Mutating a minibinder against the response regulator VirG

The target was the two-component response regulator VirG from Tritonibacter multivorans, possibly a single domain of it, and the binder was an 89-residue minibinder.

Target sequence: MAHVLVLEDDPGLRLVFAEALRRQGDRVDAVGSCAEAIAYLRCVCPSLVVLDLKIGSELSLSVADYAALRYPQLPVLCVTGCGMFAHGELFALSPNISCVLRKPVSIQDFRSTVQHMCTTLRCAAS

Starting design: SKKALKKVLDKKLEGFKNLVDSLKKKYDFSDKVKAQMQNVIDQLQNFIDNAIKNGMPAKSAIHTADLMIQSHKDLLQPIVEDYLAAQAQ

Folding the sequences together gives this model.
Amino acid sequence: MAHVLVLEDDPGLRLVFAEALRRQGDRVDAVGSCAEAIAYLRCVCPSLVVLDLKIGSELSLSVADYAALRYPQLPVLCVTGCGMFAHGELFALSPNISCVLRKPVSIQDFRSTVQHMCTTLRCAAS
Amino acid sequence: SKKALKKVLDKKLEGFKNLVDSLKKKYDFSDKVKAQMQNVIDQLQNFIDNAIKNGMPAKSAIHTADLMIQSHKDLLQPIVEDYLAAQAQ
């Protein structure tokens, strides 16, 4: 059982990701904007952040950087179709980015990756 | 040209550095916060260096740099807000 924050601006895809994780028993909080994600992280430390790098007309680097500042051990999964960065450059955008999935991604690969990260890269909870 | 692109990108980075410097003069941030501020500057510098080295099309490089700078500026606000909240305690 993990607690996952999902940042995805497309409401259909946001729902698909959230429901896929909820079906495997995870608690999921899903938001559509960088401002909402930062507001969430100011009050709550999830087990994992899933973010798309491009949110509307902006990049979500602020979210990844804020997570790294506030929760240095909080892993980030980047799921993106953004072509602005070479594959290896995506890992360099934040120290907390532990895995990258390029869209299109199968729901099975998405679920398996989240489950693996939450099992292996546990948030330091009491 | 690479020189013209570099001049444009360097000016954008200098503007962001000046903003960061002004905040550092105004607030006594922790070493951890200052290191994160420097890390985002280093990310921008690394992007600029790679864009020039790899011959990235000028329009793409400028657009990406503008998006990166805006996202990093959006980081600065919650940093200041968290600092002020901590000082109130």
């Amino acid at each position: 059982m993990a607690h996952v924050l999902v940042l995805e601006d497309d409401p259909g895809l946001r729902l698909v990701f959230a429901e896929a994780l909820r079906r495997q028993g995870d608690r999921v909080d899903a938001v559509g904007s960088c401002a909402e994600a930062i507001a969430y992280l100011r009050c709550v430390c999830p087990s994992l952040v899933v973010l798309d790098l491009k949110i509307g007309s902006e990049l979500s680097l602020s979210v990844a950087d804020y997570a790294a500042l506030r929760y240095p051990q909080l892993p980030v999964l980047c799921v993106t179709g953004c072509g602005m960065f070479a594959h290896g450059e995506l890992f360099a955008l934040s120290p907390n980015i532990s895995c990258v999935l390029r869209k299109p991604v199968s729901i099975q690969d998405f679920r398996s990756t989240v489950q693996h990260m939450c099992t292996t890269l546990r948030c330091a909870a009491s | 040209s690479k020189k013209a692109l570099k001049k444009v990108l360097d000016k954008k980075l200098e503007g962001f550095k000046n903003l960061v410097d002004s905040l550092k003069k105004k607030y006594d941030f922790s070493d951890k916060v200052k290191a994160q501020m420097q890390n985002v500057i280093d990310q921008l510098q690394n992007f600029i260096d790679n864009a020039i080295k790899n011959g990235m099309p000028a329009k793409s490089a400028i657009h990406t740099a503008d998006l990166m700078i805006q996202s990093h500026k959006d980081l600065l606000q919650p940093i200041v807000e968290d600092y002020l909240a901590a000082q109130a305690q």

Every structure and outcome here was computed, and none was measured in a laboratory.

The starting design lay against the target through its second and third helices. From helix 2, binder K32 and Q36 touched target L69, while Q36 and Q43 made hydrogen bonds around target D65. Along helix 3, binder T64, L67 and M68 met a nonpolar patch formed by target L59, L61, M84 and F85, and S71 hydrogen-bonded to the target backbone nearby. Farther on, binder L75 and P78 rested against target Y66, and E81 and D82 paired with target R42. Each mutant was made from, and compared with, the best design up to that point, called the working design.

1. Q36E, in helix 2, was predicted to impair binding severely. The glutamine had hydrogen-bonded to the backbone of target D65 and leaned on L69, whereas the mutant could not be placed on the target with confidence. Glutamate has nearly the same shape but lacks the amide hydrogen-bond donor, and its negative charge would probably be unwelcome beside the target's aspartate.

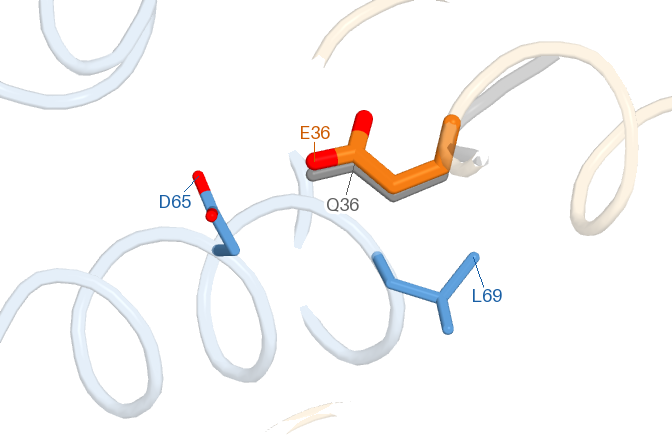
Q36E near target D65 and L69, with the old side chain in gray, the new one in orange and target residues in blue. Only one of the repeated predictions is pictured each time, with dashes for its possible hydrogen bonds; a bond that most other predictions lack is treated as absent in the text.

2. With L75R, in helix 3, predicted affinity decreased sharply. The leucine had lain against target S62, D65 and Y66, and no reliable binding mode emerged for the arginine. A nearby aspartate can make a positive charge look attractive, but the cost of burying that charge in a packed site may have outweighed any pairing.

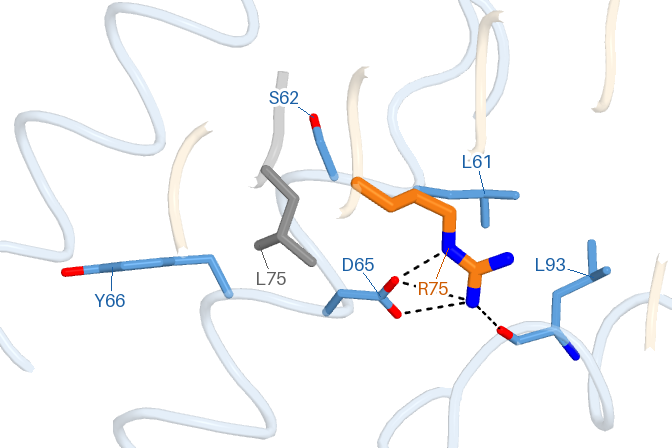
L75R with target L61, S62, D65, Y66 and L93.

3. The E81F mutant, altered late in helix 3, was predicted to bind much more weakly. The glutamate had formed a salt bridge with target R42, which phenylalanine cannot do. However, the mutant's placement was uncertain, so the contacts could not show whether that loss caused the decline.

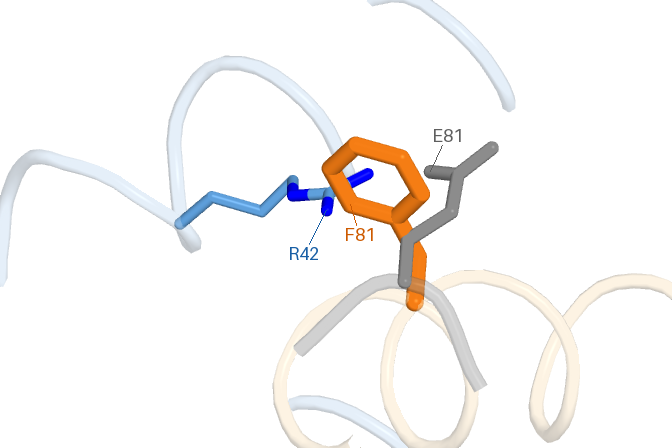
E81F, laid onto the earlier design's pose, beside target R42.

4. Q43M, in helix 2, was predicted to impair binding. The glutamine had hydrogen-bonded to target D65 and to the backbone of L93, while also resting on L93. Methionine kept only the nonpolar contact. Because the two side chains are similar in length, the comparison suggested that a polar tip mattered here.

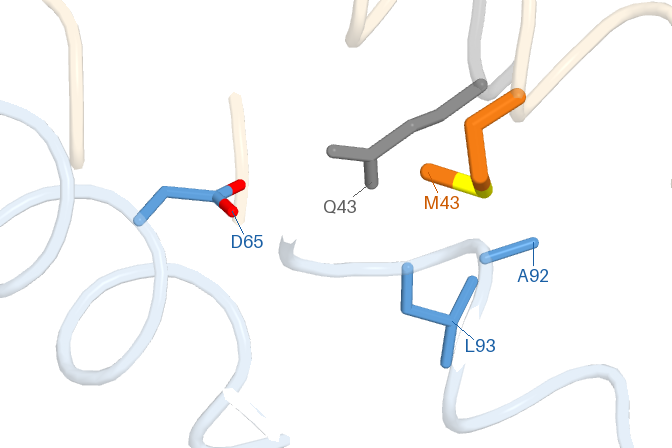
Q43M with target D65, A92 and L93.

5. Predicted affinity fell steeply with M68R, in helix 3. The methionine had nestled against target L61 and F85, and the mutant had no dependable modelled position. Those nonpolar neighbours offer little to replace the water that a charged group gives up on binding, a likely reason for the loss.

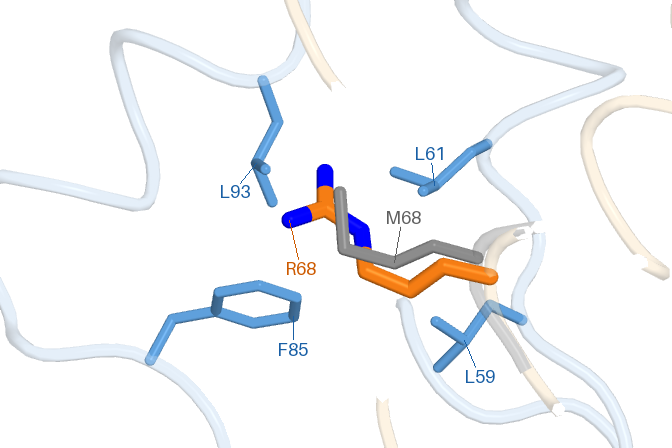
M68R, laid onto the earlier design's pose, with target L59, L61, F85 and L93.

6. S71W, in the middle of helix 3, was predicted to weaken binding greatly. The serine had hydrogen-bonded to the backbone of target L59, L61 and S62, where a loop runs into a helix. The tryptophan mutant found no convincing fit. A site that brings a small hydroxyl so close to the backbone probably had no room for a large ring system.

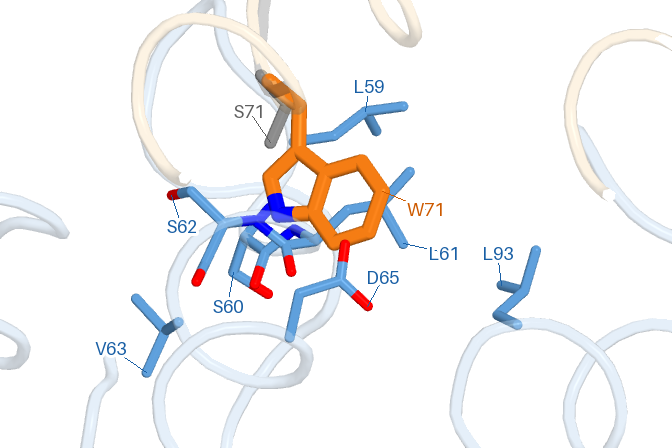
S71W, laid onto the earlier design's pose, with target L59, S60, L61, S62, V63, D65 and L93.

7. E81Q left predicted affinity essentially unchanged. The salt bridge to target R42 disappeared, and the glutamine only grazed that arginine. The charge at binder position 81 therefore seemed dispensable, perhaps because binder D82 also paired with R42, and its removal was unlikely to be the whole explanation for mutant 3.

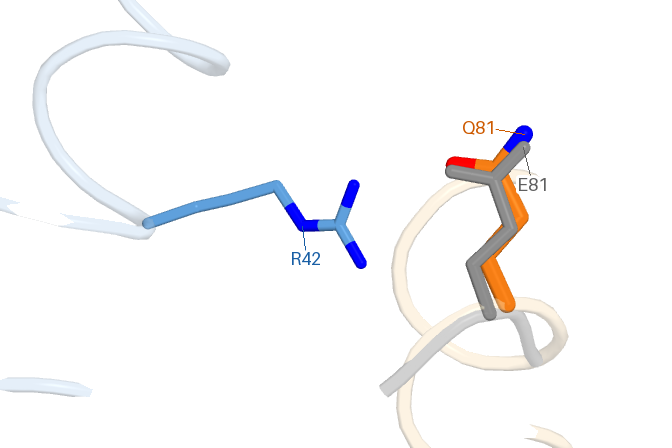
E81Q beside target R42.

8. The M68Y mutant was predicted to bind far more weakly. The methionine's fit against target L61 and F85 gave way to a complex that could not be modelled with confidence. Tyrosine is uncharged, but it is broad and rigid and ends in a hydroxyl. Together with M68R, this suggested a site suited to a flexible, nonpolar side chain.

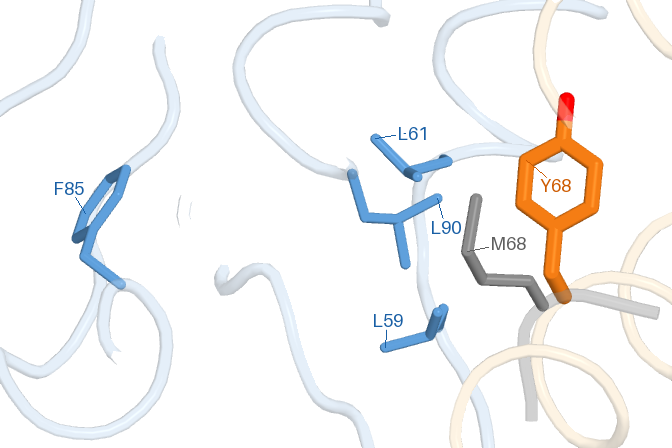
M68Y with target L59, L61, F85 and L90.

9. S71N brought a large decrease in predicted affinity. The serine had engaged the backbone of target L59, L61 and S62, but the asparagine mutant settled into no trustworthy arrangement. Asparagine can both donate and accept hydrogen bonds, so polarity alone was apparently not enough, and the serine's size and geometry probably counted too.

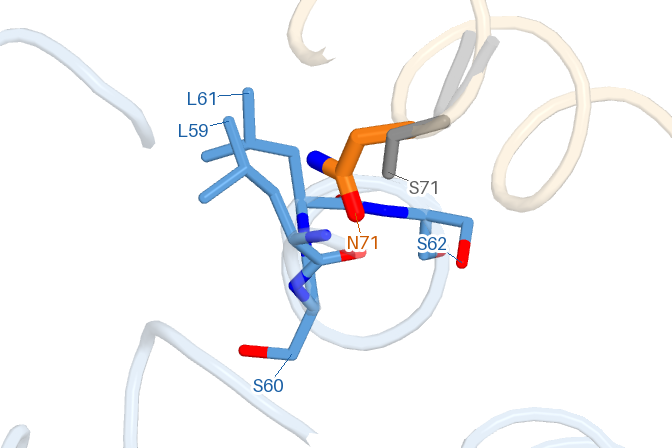
S71N, laid onto the earlier design's pose, with target L59, S60, L61 and S62.

10. L75M and P78V, made together in helix 3, were predicted to improve binding greatly. Methionine kept the leucine's contacts with target S62 and D65 but not Y66, while valine touched target I38 and Y66 as the proline had. Elsewhere, binder V33 came into contact with target L69. These modest shifts did not explain so large a gain. Replacing proline restores a backbone NH and may have steadied the helix, but neither mutation was tested alone. This mutant became the working design.

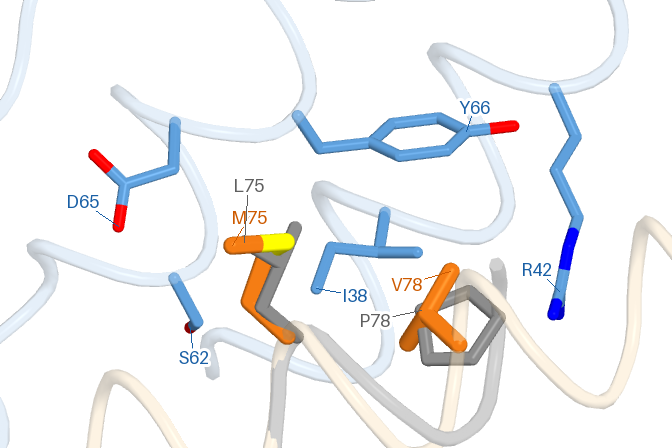
L75M and P78V with target I38, R42, S62, D65 and Y66.

11. Predicted affinity increased with M56R, in the loop between helices 2 and 3. The methionine had only brushed target M84, whereas the arginine hydrogen-bonded to its backbone. Binder T64 lost contact with M84, but the exchange was evidently favorable. A long, charged side chain at the rim can plausibly reach a backbone carbonyl while staying partly in water. M56R was kept in the working design.

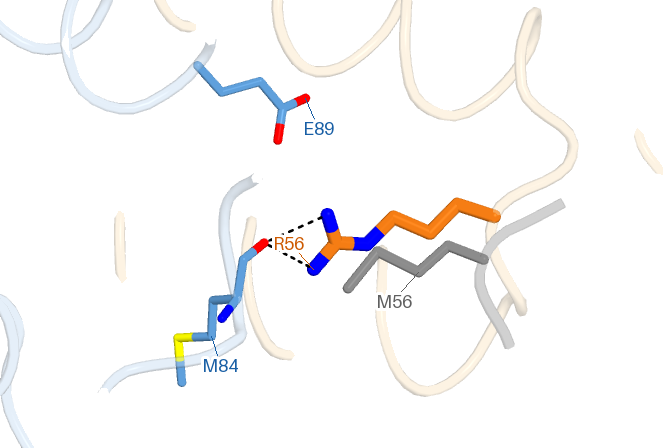
M56R with target M84 and E89.

12. The mutant carrying T64V and L67V, both in helix 3, was predicted to bind more weakly. V64 kept the threonine's contact with target F85 and added M84, while the shorter V67 held on to target L59 but no longer reached M84. The leucine's reach may have mattered, and valine also favors a helix less than leucine does, but the two effects could not be separated from that of T64V.

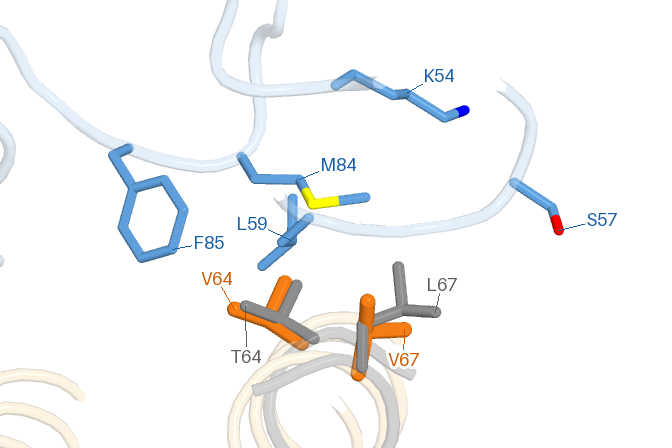
T64V and L67V with target K54, S57, L59, M84 and F85.

13. M75F, in helix 3, was predicted to improve binding. The methionine had touched target S62 and D65, and phenylalanine extended that footprint to Y66 and L69. Binder V40 also reached target D65, although binder Q36 lost its hydrogen bond to that residue's backbone and binder I79 lost contact with target L69. The broad nonpolar ring probably covered this face of the target helix more completely. The working design now carried M56R, F75 and P78V.

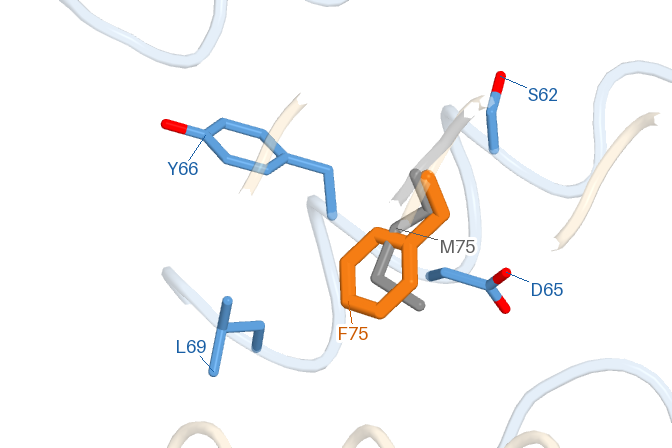
M75F with target S62, D65, Y66 and L69.

14. Combining D74M and F75P in helix 3 decreased predicted affinity markedly. The aspartate had sat near the like charge of target E58, and methionine instead touched target C34, A35, I38 and S62. Proline kept target S62 and D65 but gave up Y66 and L69. Other contacts shifted in both directions: binder I79 regained target L69, for example, while binder R56 lost a salt bridge that it made with target E89 in the working design. Proline may have distorted the helix as well as shrinking the footprint, but the pairing left the value of D74M unknown. Neither mutation was kept.

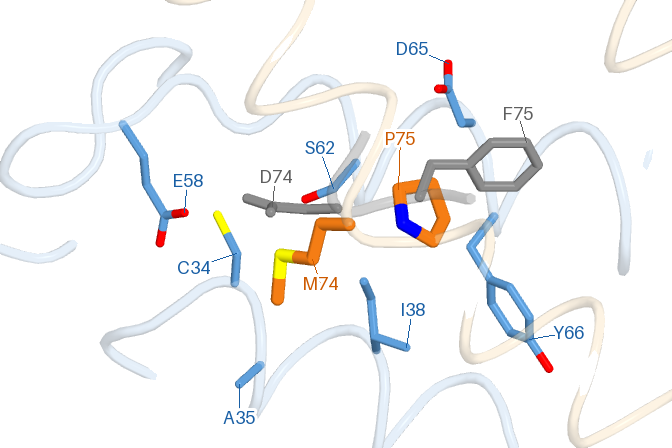
D74M and F75P with target C34, A35, I38, E58, S62, D65 and Y66.

15. K32Q with Q43H, both in helix 2, made no appreciable difference to predicted binding. Q32 rested on target L69 and hydrogen-bonded to its backbone, just as the lysine did in the working design. H43 exchanged the glutamine's contacts with target L93 for a hydrogen bond to the backbone of A92. Each position thus kept a polar link, which may explain the even result. The working design stayed as it was.

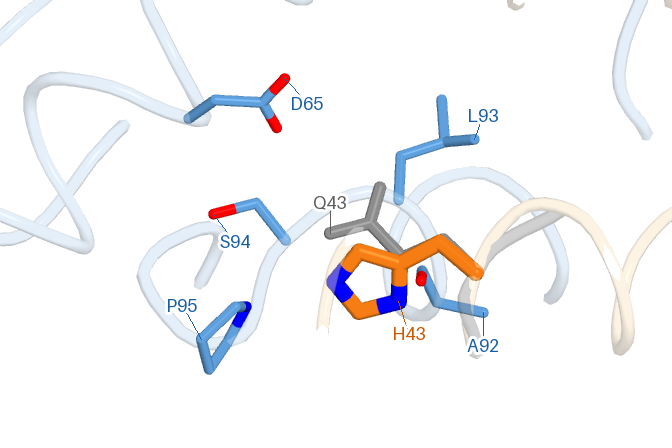
Q43H with target D65, A92, L93, S94 and P95.

16. S71L was predicted to impair binding heavily. In the working design, the serine touched target L59 and L61 and hydrogen-bonded to their backbone and that of S62. The leucine mutant could not be positioned reliably. Neighbouring leucines might make this look like a hydrophobic site, but added bulk probably crowded backbone groups that were left without their partner.

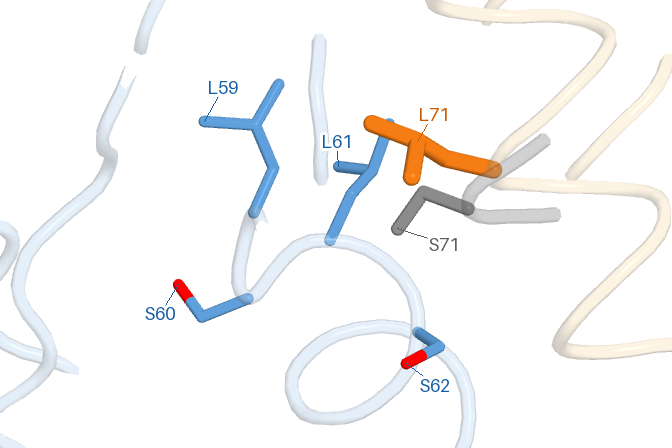
S71L with target L59, S60, L61 and S62.

17. With S71M and E81D together, the binder was predicted to bind far more weakly. Methionine lay against target E58, L59 and L61 but made none of the serine's backbone hydrogen bonds. The shorter D81 lost the salt bridge to target R42 and found no lasting partner, and binder D82 no longer rested against target Y66. Since E81Q had been tolerated and the other replacements of S71 had not, S71M was the likelier cause, though it was not isolated.

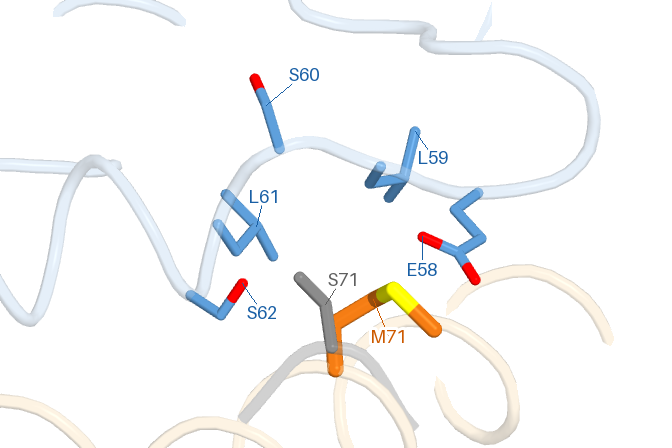
S71M with target E58, L59, S60, L61 and S62.

18. Predicted affinity held roughly steady with Q43R and E81Y. R43 traded the glutamine's contacts with target L93 for a hydrogen bond to the backbone of A92 and contact with S94 and P95. Y81 lay against target R42 in place of the salt bridge, and binder Q36 regained its hydrogen bond to the backbone of target D65. An aromatic ring was thus tolerated at position 81 in this setting, leaving the E81F result unexplained. Neither mutation was carried forward.

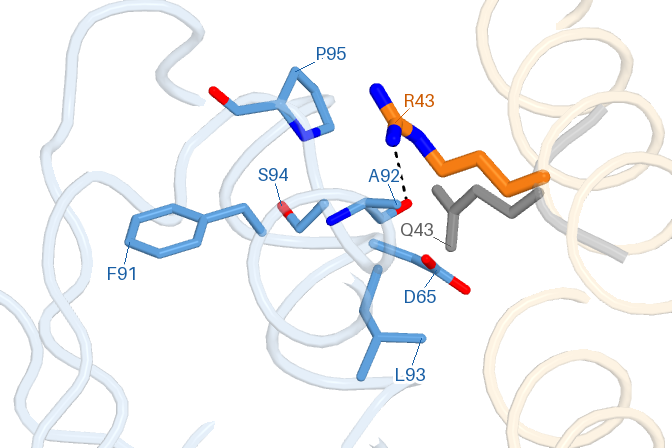
Q43R with target D65, F91, A92, L93, S94 and P95.

The best design overall was mutant 13, which differed from the start by M56R, L75F and P78V. It was predicted to bind much more tightly than the starting design, and its interface was modelled with confidence.

Final design: SKKALKKVLDKKLEGFKNLVDSLKKKYDFSDKVKAQMQNVIDQLQNFIDNAIKNGRPAKSAIHTADLMIQSHKDFLQVIVEDYLAAQAQ

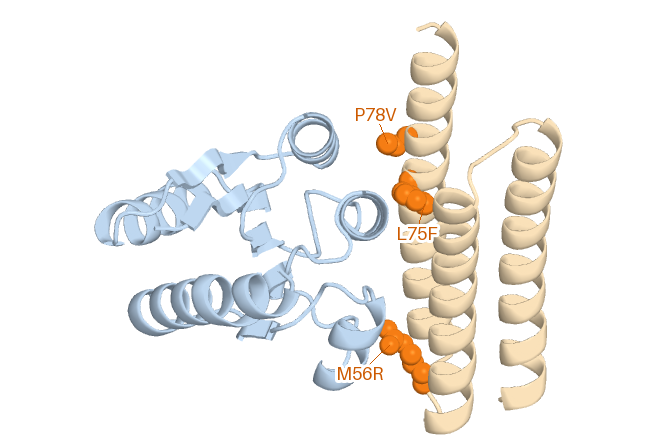
The whole final complex, with the target in pale blue, the binder in pale orange and the side chains that differ from the start as orange spheres.

For this target, the predictions favored a small hydroxyl at binder position 71, facing the backbone of target L59, L61 and S62, with nonpolar side chains on either side. Methionine suited position 68, against target L61 and F85, and phenylalanine suited position 75, across target S62, D65, Y66 and L69. Valine at 78, beside target I38 and Y66, was favored as part of a pair, and T64 with L67 fared better than valines at both positions.

Around that core, the predictions favored arginine at binder position 56, reaching target M84 and E89, glutamine over glutamate at 36, and a side chain at 43 able to hydrogen-bond to the backbone of target A92 or L93. The charge at 81 appeared optional. The changes to avoid, on these predictions, were anything larger than serine at 71, arginine at 68 or 75, tyrosine at 68, an acid at 36, methionine at 43, phenylalanine at 81 and, probably, proline at 75.